# Nanobody substitutions against a Bacillales phosphoesterase

Target, a phosphoesterase from Bacillales: MKIIVMSDSHGDQETVKAVSSLSGDATFHCGDSELSFDDPLLENIHTVRGNCDLDSRFPSSVLVEVGNKKVLAVHGHEHDVKRSLMMLYYTAKEQGADIVLFGHSHLYGAEMKDSILFLNPGSTRRPRGGREATYAVIEWDETVRVSFCNIKGELVDSVEMKNLL

Starting nanobody, numbered sequentially along the chain: QVQLQESGGGLVQAGGSLRLSCAAAGRSVDDYYMGWFRQAPGKEREFVGTMGKGGSSRYYADSVKGRFIISRDNAKNTVYLQMNSLKPEDTAVYYCAASKVLRYEPSAYDYWGQGTQVTVSS

Predicted complex (target, then binder):
Amino acid sequence: MKIIVMSDSHGDQETVKAVSSLSGDATFHCGDSELSFDDPLLENIHTVRGNCDLDSRFPSSVLVEVGNKKVLAVHGHEHDVKRSLMMLYYTAKEQGADIVLFGHSHLYGAEMKDSILFLNPGSTRRPRGGREATYAVIEWDETVRVSFCNIKGELVDSVEMKNLL
Amino acid sequence: QVQLQESGGGLVQAGGSLRLSCAAAGRSVDDYYMGWFRQAPGKEREFVGTMGKGGSSRYYADSVKGRFIISRDNAKNTVYLQMNSLKPEDTAVYYCAASKVLRYEPSAYDYWGQGTQVTVSS
């Protein structure tokens, strides 16, 4: 199974178009797209509302089954993710999520807690911490591989995990 | 271009189960987001769930998640809605629909079945 994850594109339509053209079993945008809910660029993307999104038709969260895994996507601005993942962790446990996607901080990263993968793809436009603009690819079969790619599709960082269950 | 036909509706007791079928002809179900919708008397048609192209992803409305399961059989070009733990509130006409795009509103779906009645008695 393979999912494509982006976030915090802040009106960068070209990058959203390029990342959404990648092949995967599902594609997610974790919010702050600053696009209209019915924008054609979002037609094949599970997109949530971020704090900078004016269009209230975006859901605050989505829970999508991909293969046999439950993928929760939120923006994270209502979960205090800049301080801690604890609120997001309790939300994930309540919803039975195996994978949690979030944005808001513009800092890419992956962390496993209690067999739940927490992933921020970073920002496609406004990265923080001196890092490149990124999106993420999550692949799983027997193991889990997280790849962070720059907007040119080049690998920036990766993590492999053996115990996603 | 794709033709859709629902079947499997009927009367069931609360707590019971039904499986709806959506047979497709003309095009493969793999080419579409295959959606299920329902319309209770006097209400607007509402989203129930969708299956992504290729069938590896599924998304459900909050009111049905954990109770309803979308599946498919590619050899029969058919999508299923397994409805478990049925409640009287699930009483509606159920529709199968197909779209080239991922959306949750009925207006985004180009192809529709005729509907099948599900009645859940207390």

All structures and binding outcomes here were predicted from modeled complexes, not measured.

## CDR3 and CDR2 beside the target's strands

The first step put isoleucine in place of the binder's Leu102, a CDR3 residue that shared a backbone hydrogen bond with the target's Glu43 and packed against Asn44, Ile45 and His46. Predicted affinity fell sharply. The variant had no reliable pose, and the contacts did not explain why so modest a change cost so much.

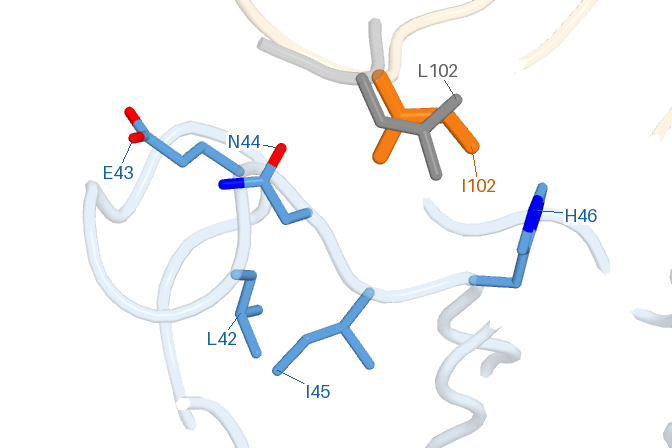
Isoleucine (orange) in place of Leu102 (gray), with target residues Leu42 to His46 (blue). Each close-up shows one of several predicted models, with close polar atoms joined by dashes; the discussion ignores those that don't recur across predictions.

Next came phenylalanine in place of Ser56 in CDR2. The serine had touched the target's Met1, hydrogen-bonded to Asp25 and paired backbones with Gly67. This yielded a binder predicted to grip far less firmly than the starting design. No convincing complex emerged, perhaps because a bulky ring suited this polar spot poorly.

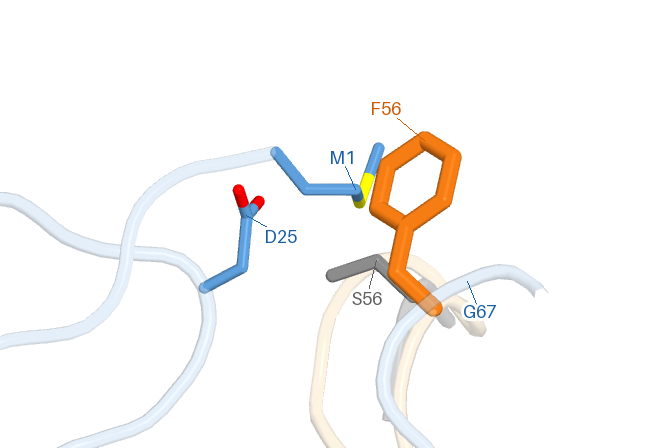
Phenylalanine in place of Ser56, with target Met1, Asp25 and Gly67.

The third step tried tryptophan in place of the neighboring Ser57, which rested against the target's Val66. The variant was predicted to bind far more strongly and became the current lead. Trp57 reached the target's Ala26, His46 and Val64 as well as Val66, while the binder's Ser56 shifted its hydrogen bond to the backbone of Asp25. The broad indole ring probably covered a largely nonpolar patch that serine had left exposed.

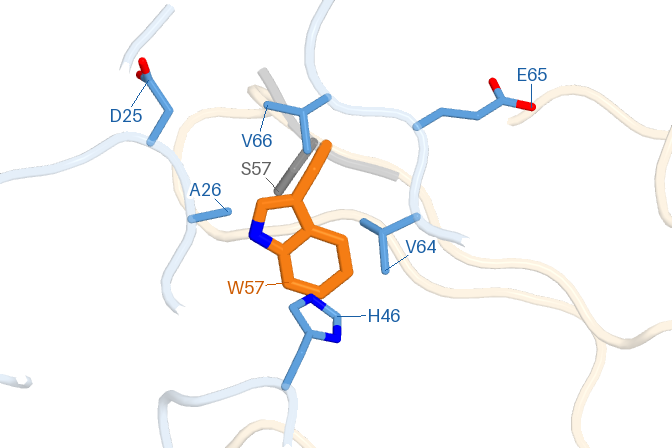
Tryptophan in place of Ser57, with target Ala26, His46, Val64 and Val66.

## The contacts around target Asp38, Asn44 and His46

The fourth step combined asparagine in place of Leu102, which lay along target residues 43 to 46, with aspartate in place of Glu105, which touched the target's Phe37 near the like-charged Asp38. So altered, the binder was predicted to underperform the current lead by a wide margin. Its pose was uncertain. Aspartate may have held the negative charge awkwardly near Asp38, but the two substitutions were not separated.

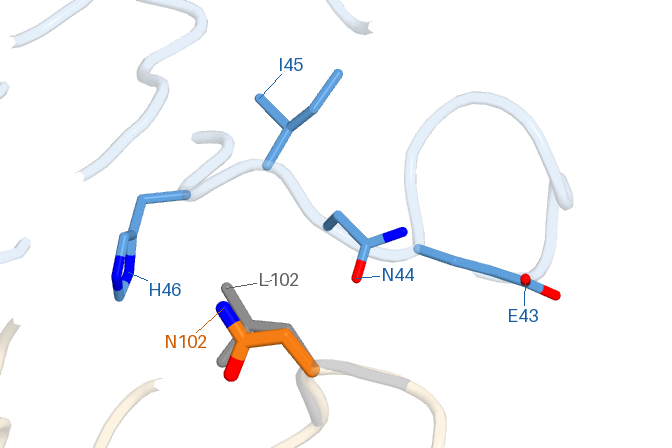
Asparagine in place of Leu102, overlaid on the earlier pose, with target Glu43 to His46.

Alanine in place of Tyr33 in CDR1 was then paired with phenylalanine in place of Tyr104 in CDR3. The first tyrosine had packed against and hydrogen-bonded to the target's Asn44, and the second had hydrogen-bonded to His46. Computed affinity dropped steeply, with no dependable pose. Both hydroxyls were gone, along with one ring, and any of these losses could have mattered.

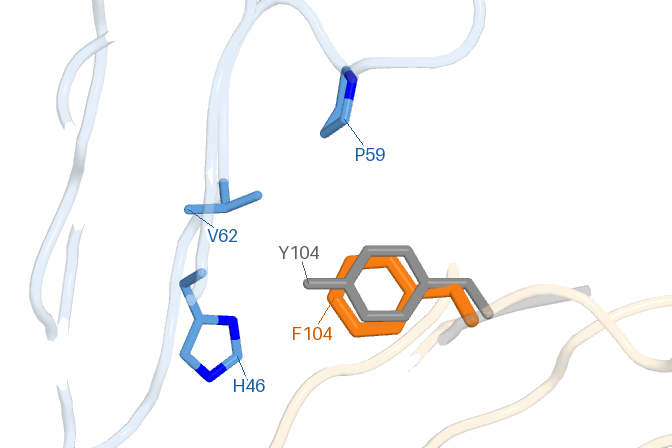
Phenylalanine in place of Tyr104, overlaid on the earlier pose, with target His46, Pro59 and Val62.

The sixth step introduced glutamine in place of Tyr59, asparagine in place of Arg103 and isoleucine in place of Tyr104. On the target, Tyr59 had covered Val62 and Leu63, Arg103 had met Phe37 and formed a salt bridge with Asp38, and Tyr104 had bonded to His46. The expected grip was much weaker than the current lead's. No clear binding mode remained, plausibly because nonpolar packing, a charge pair and a hydrogen bond were disturbed together.

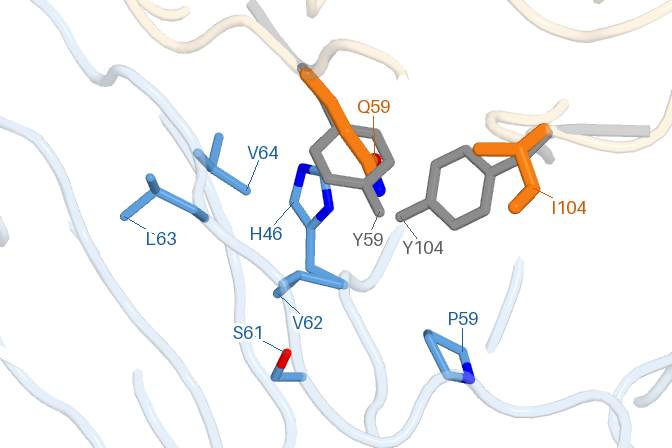
Glutamine in place of Tyr59 and isoleucine in place of Tyr104, overlaid on the earlier pose, with target His46, Val62 and Leu63.

Proline in place of Val101, which leaned on the target's Glu43, came with lysine in place of both Arg103 and Tyr104, the partners of target Asp38 and His46. This variant was predicted to bind far less strongly and could not be placed with confidence. Lysine kept arginine's charge, but perhaps replaced neither its flat guanidinium group nor the tyrosine's ring.

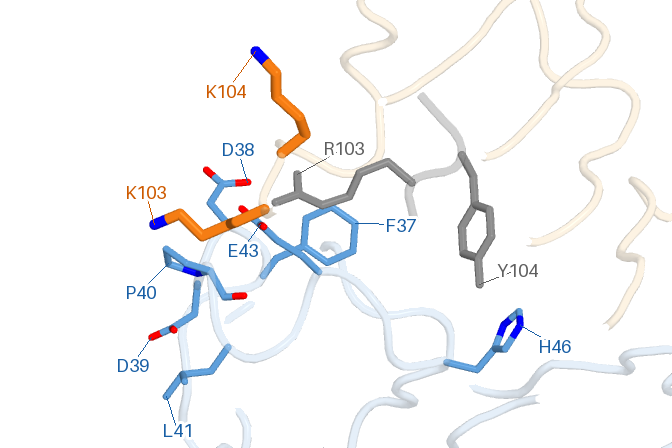
Lysine in place of Arg103 and Tyr104, overlaid on the earlier pose, with target Phe37, Asp38 and His46.

The eighth step put leucine in place of Lys53, a CDR2 residue that only grazed the target's Asn44. The modeled binder fell far short of the current lead and had no settled pose. So faint a contact did not explain this, although losing a positive charge near an acidic surface may have contributed.

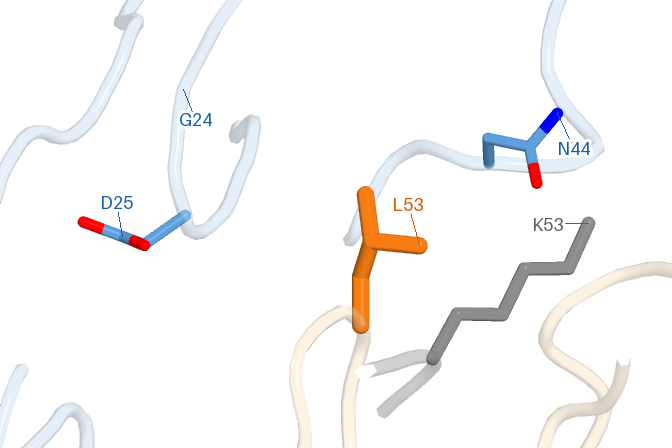
Leucine in place of Lys53, overlaid on the earlier pose, with target Gly24, Asp25 and Asn44.

Isoleucine in place of Leu102, beside target residues 43 to 46, then returned alongside alanine in place of Asp110, a CDR3 residue with no lasting target contact. Predicted affinity stayed about where it was, and the current lead was kept. Ile102 reproduced all of leucine's contacts. Unlike the first step's variant, this one carried Trp57 and Ala110, so isoleucine's effect apparently depended on its surroundings.

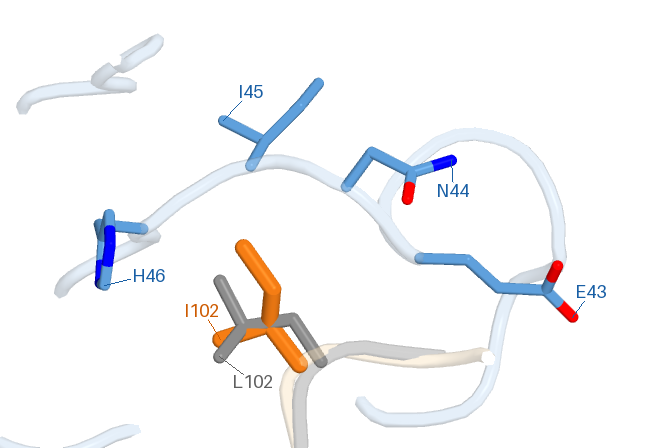
Isoleucine in place of Leu102, with target Glu43, Asn44, Ile45 and His46.

The tenth step used phenylalanine in place of Tyr33, the hydrogen-bond partner of target Asn44, and asparagine in place of Ser56, which bonded to the target's backbone at Asp25 and Gly67. The resulting binder was predicted to grip less firmly. Phe33 still packed against Asn44 but could not hydrogen-bond, and Asn56 merely brushed its target neighbors. The lost bonds at either site could have caused the decline.

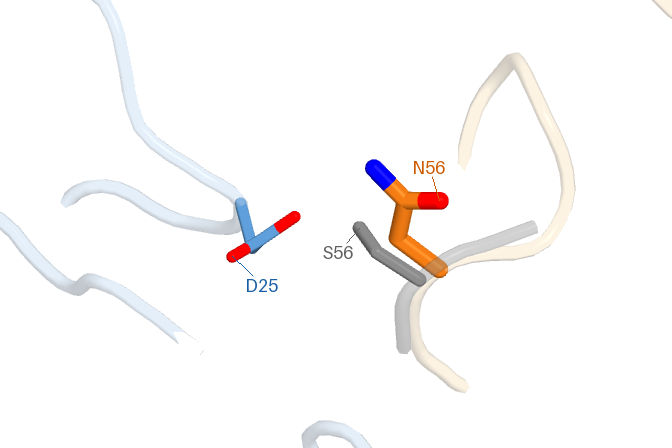
Asparagine in place of Ser56, with target Asp25.

Asparagine in place of Leu102 was next combined with valine in place of Glu105, again changing the residues beside the target's 43 to 46 stretch and its Phe37 and Asp38. The variant was predicted to bind more strongly and became the current lead. Asn102 kept only the backbone bond to Glu43, and Val105 made no persistent contact. However, the binder's Arg103 gained a bond to the backbone of Asp39, and Tyr104 packed against His46. Only position 105 differed from the fourth step, suggesting that removing the negative charge near Asp38 helped.

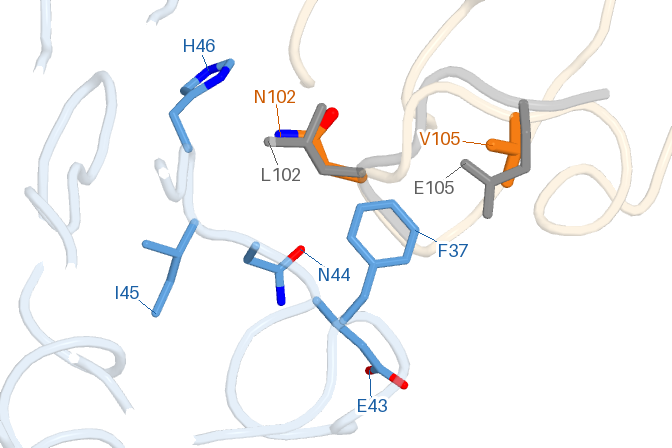
Asparagine in place of Leu102 and valine in place of Glu105, with target Phe37 and Glu43 to His46.

## The aromatic contacts and their neighbors

The twelfth step brought leucine in place of Tyr59, glutamate in place of Asn102 and glutamine in place of Arg103. The outgoing residues had contacted the target's Val62 and Leu63, its Glu43 backbone, and its Phe37 to Asp39 loop, respectively. The binder was predicted to underperform the current lead badly, and no trustworthy pose was found. Adding an acid while removing a base may have made CDR3 too negative for this acidic region.

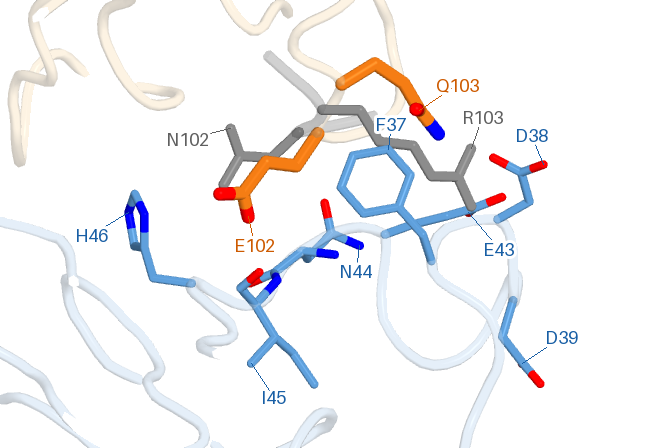
Glutamate in place of Asn102 and glutamine in place of Arg103, overlaid on the earlier pose, with target Phe37, Asp38, Asp39 and Glu43.

Asparagine in place of Tyr104 was tested alone, removing a side chain that both packed against and hydrogen-bonded to the target's His46. Computed affinity fell a long way, and the pose became uncertain. Asparagine could form hydrogen bonds, but probably lacked tyrosine's reach and flat surface.

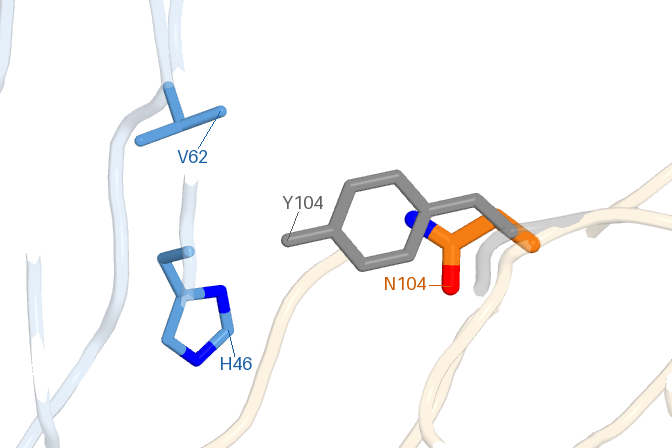
Asparagine in place of Tyr104, overlaid on the earlier pose, with target His46 and Val62.

The fourteenth step put phenylalanine in place of Trp57, which covered the patch around the target's Val64 and Val66, and histidine in place of Arg58. The arginine had formed a backbone bond and a salt bridge with target Glu65, plus a bond to Gly67. The predicted grip was far looser, without a credible pose. The smaller ring, the lost charge or both could have been responsible.

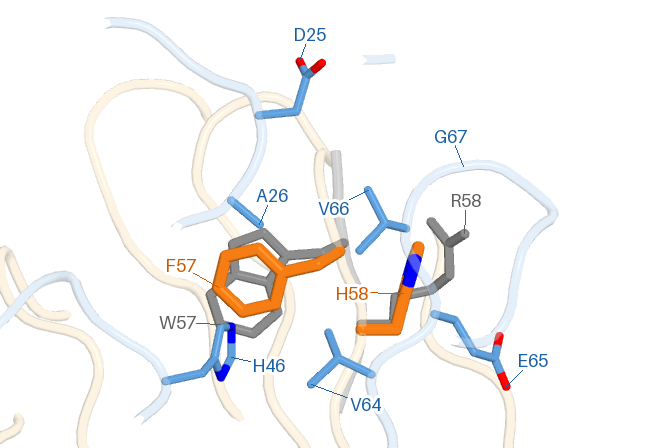
Phenylalanine in place of Trp57 and histidine in place of Arg58, overlaid on the earlier pose, with target Ala26, His46 and Val64 to Gly67.

Isoleucine in place of both Tyr59 and Asn102 followed, together with alanine in place of Asp110. Tyr59 had rested on the target's Val62 and Leu63, Asn102 had offered only its backbone bond to Glu43, and Asp110 had no stable contact. The variant was predicted to bind more strongly and became the current lead. Ile59 added target Val64, Ile102 restored packing on Asn44, Ile45 and His46, and Ala110 still made no steady contact. Better nonpolar packing was a likely cause, though no single substitution could be credited.

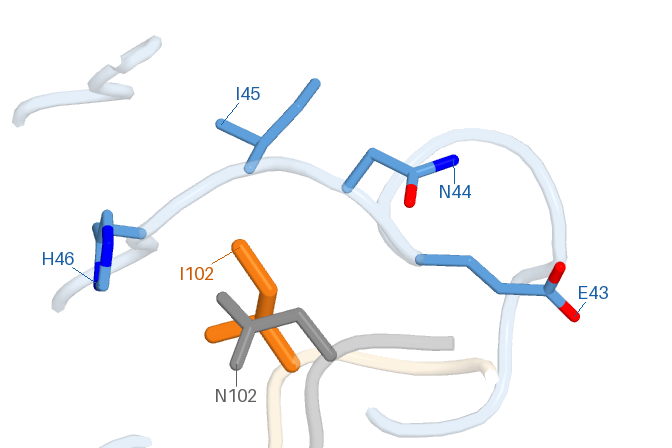
Isoleucine in place of Asn102, with target Glu43 to His46.

The sixteenth step tried leucine in place of both Trp57 and Ile59, which together spanned the target's Val62 to Val66 strand, and lysine in place of Val101, next to target Glu43. The modeled binder performed far below the current lead and lacked a well-defined pose. Losing the indole's coverage was a plausible cause, but the other substitutions could have contributed.

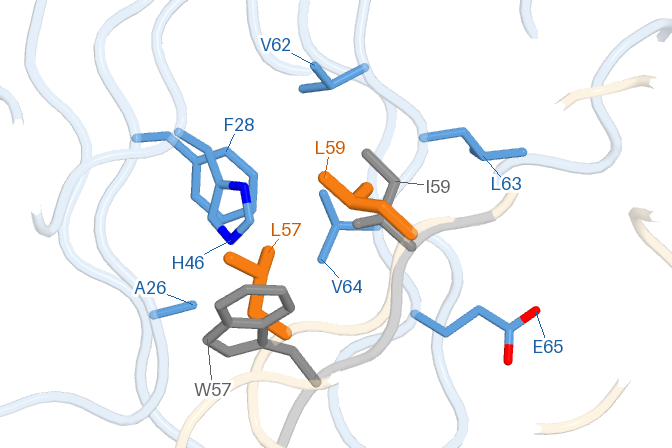
Leucine in place of Trp57 and Ile59, overlaid on the earlier pose, with target Ala26, His46, Val62 and Val64.

Proline in place of Val101 was then tested alone, at the same contact with target Glu43. Predicted affinity was essentially unchanged, so valine was kept. Pro101 preserved that packing, and the binder's Arg103 regained its salt bridge with Asp38, while Ile59 lost touch with Val62 and Leu63. These shifts may have offset one another.

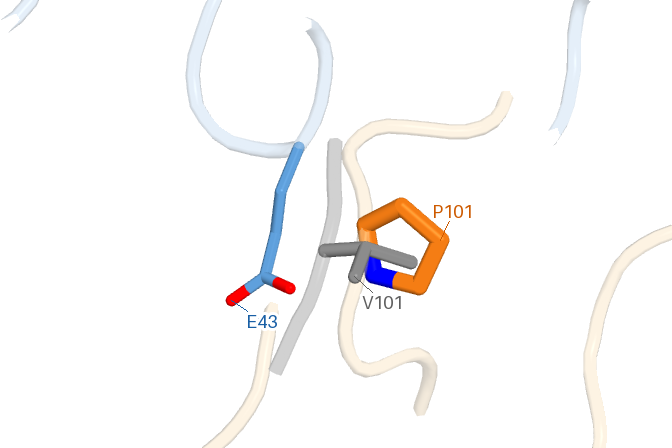
Proline in place of Val101, with target Glu43.

## The whole interface

The best design came from the fifteenth step and carried Trp57, Ile59, Ile102, Val105 and Ala110. It had a confidently modeled interface and was predicted to bind far better than the starting nanobody.

Final sequence: QVQLQESGGGLVQAGGSLRLSCAAAGRSVDDYYMGWFRQAPGKEREFVGTMGKGGSWRIYADSVKGRFIISRDNAKNTVYLQMNSLKPEDTAVYYCAASKVIRYVPSAYAYWGQGTQVTVSS

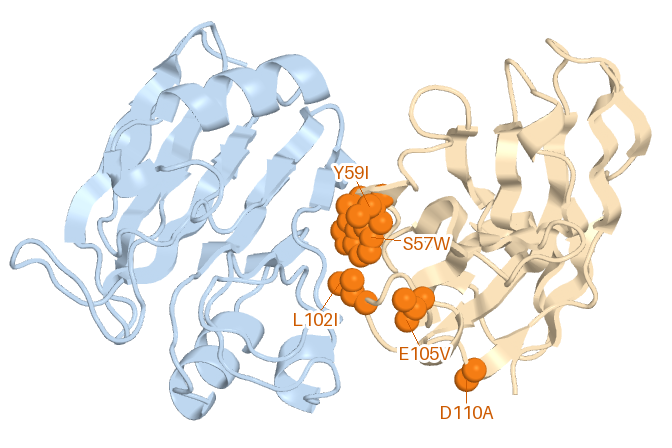
The final complex, with the target pale blue, the binder pale orange and the substituted side chains as orange spheres.

The predictions favored a binder with two anchors. In CDR2, they favored tryptophan at 57 over the target's Ala26, His46, Val64 and Val66, with isoleucine at 59 along Val62 to Val64. Beside these, a small Ser56 and Arg58 bonded to the target's backbone, and Lys53 was best retained.

In CDR3, they favored a backbone bond from position 102 to target Glu43, with isoleucine supplying packing in the best design, along with arginine at 103 by Phe37, tyrosine at 104 on His46 and an uncharged residue at 105. Position 101 accepted valine or proline, and CDR1's Tyr33 kept its bond to Asn44. The predictions argued against bulk at 56, smaller side chains at 57 or 104, and negative charge near the target's Asp38 and Glu43, though several of these warnings rested on combined substitutions.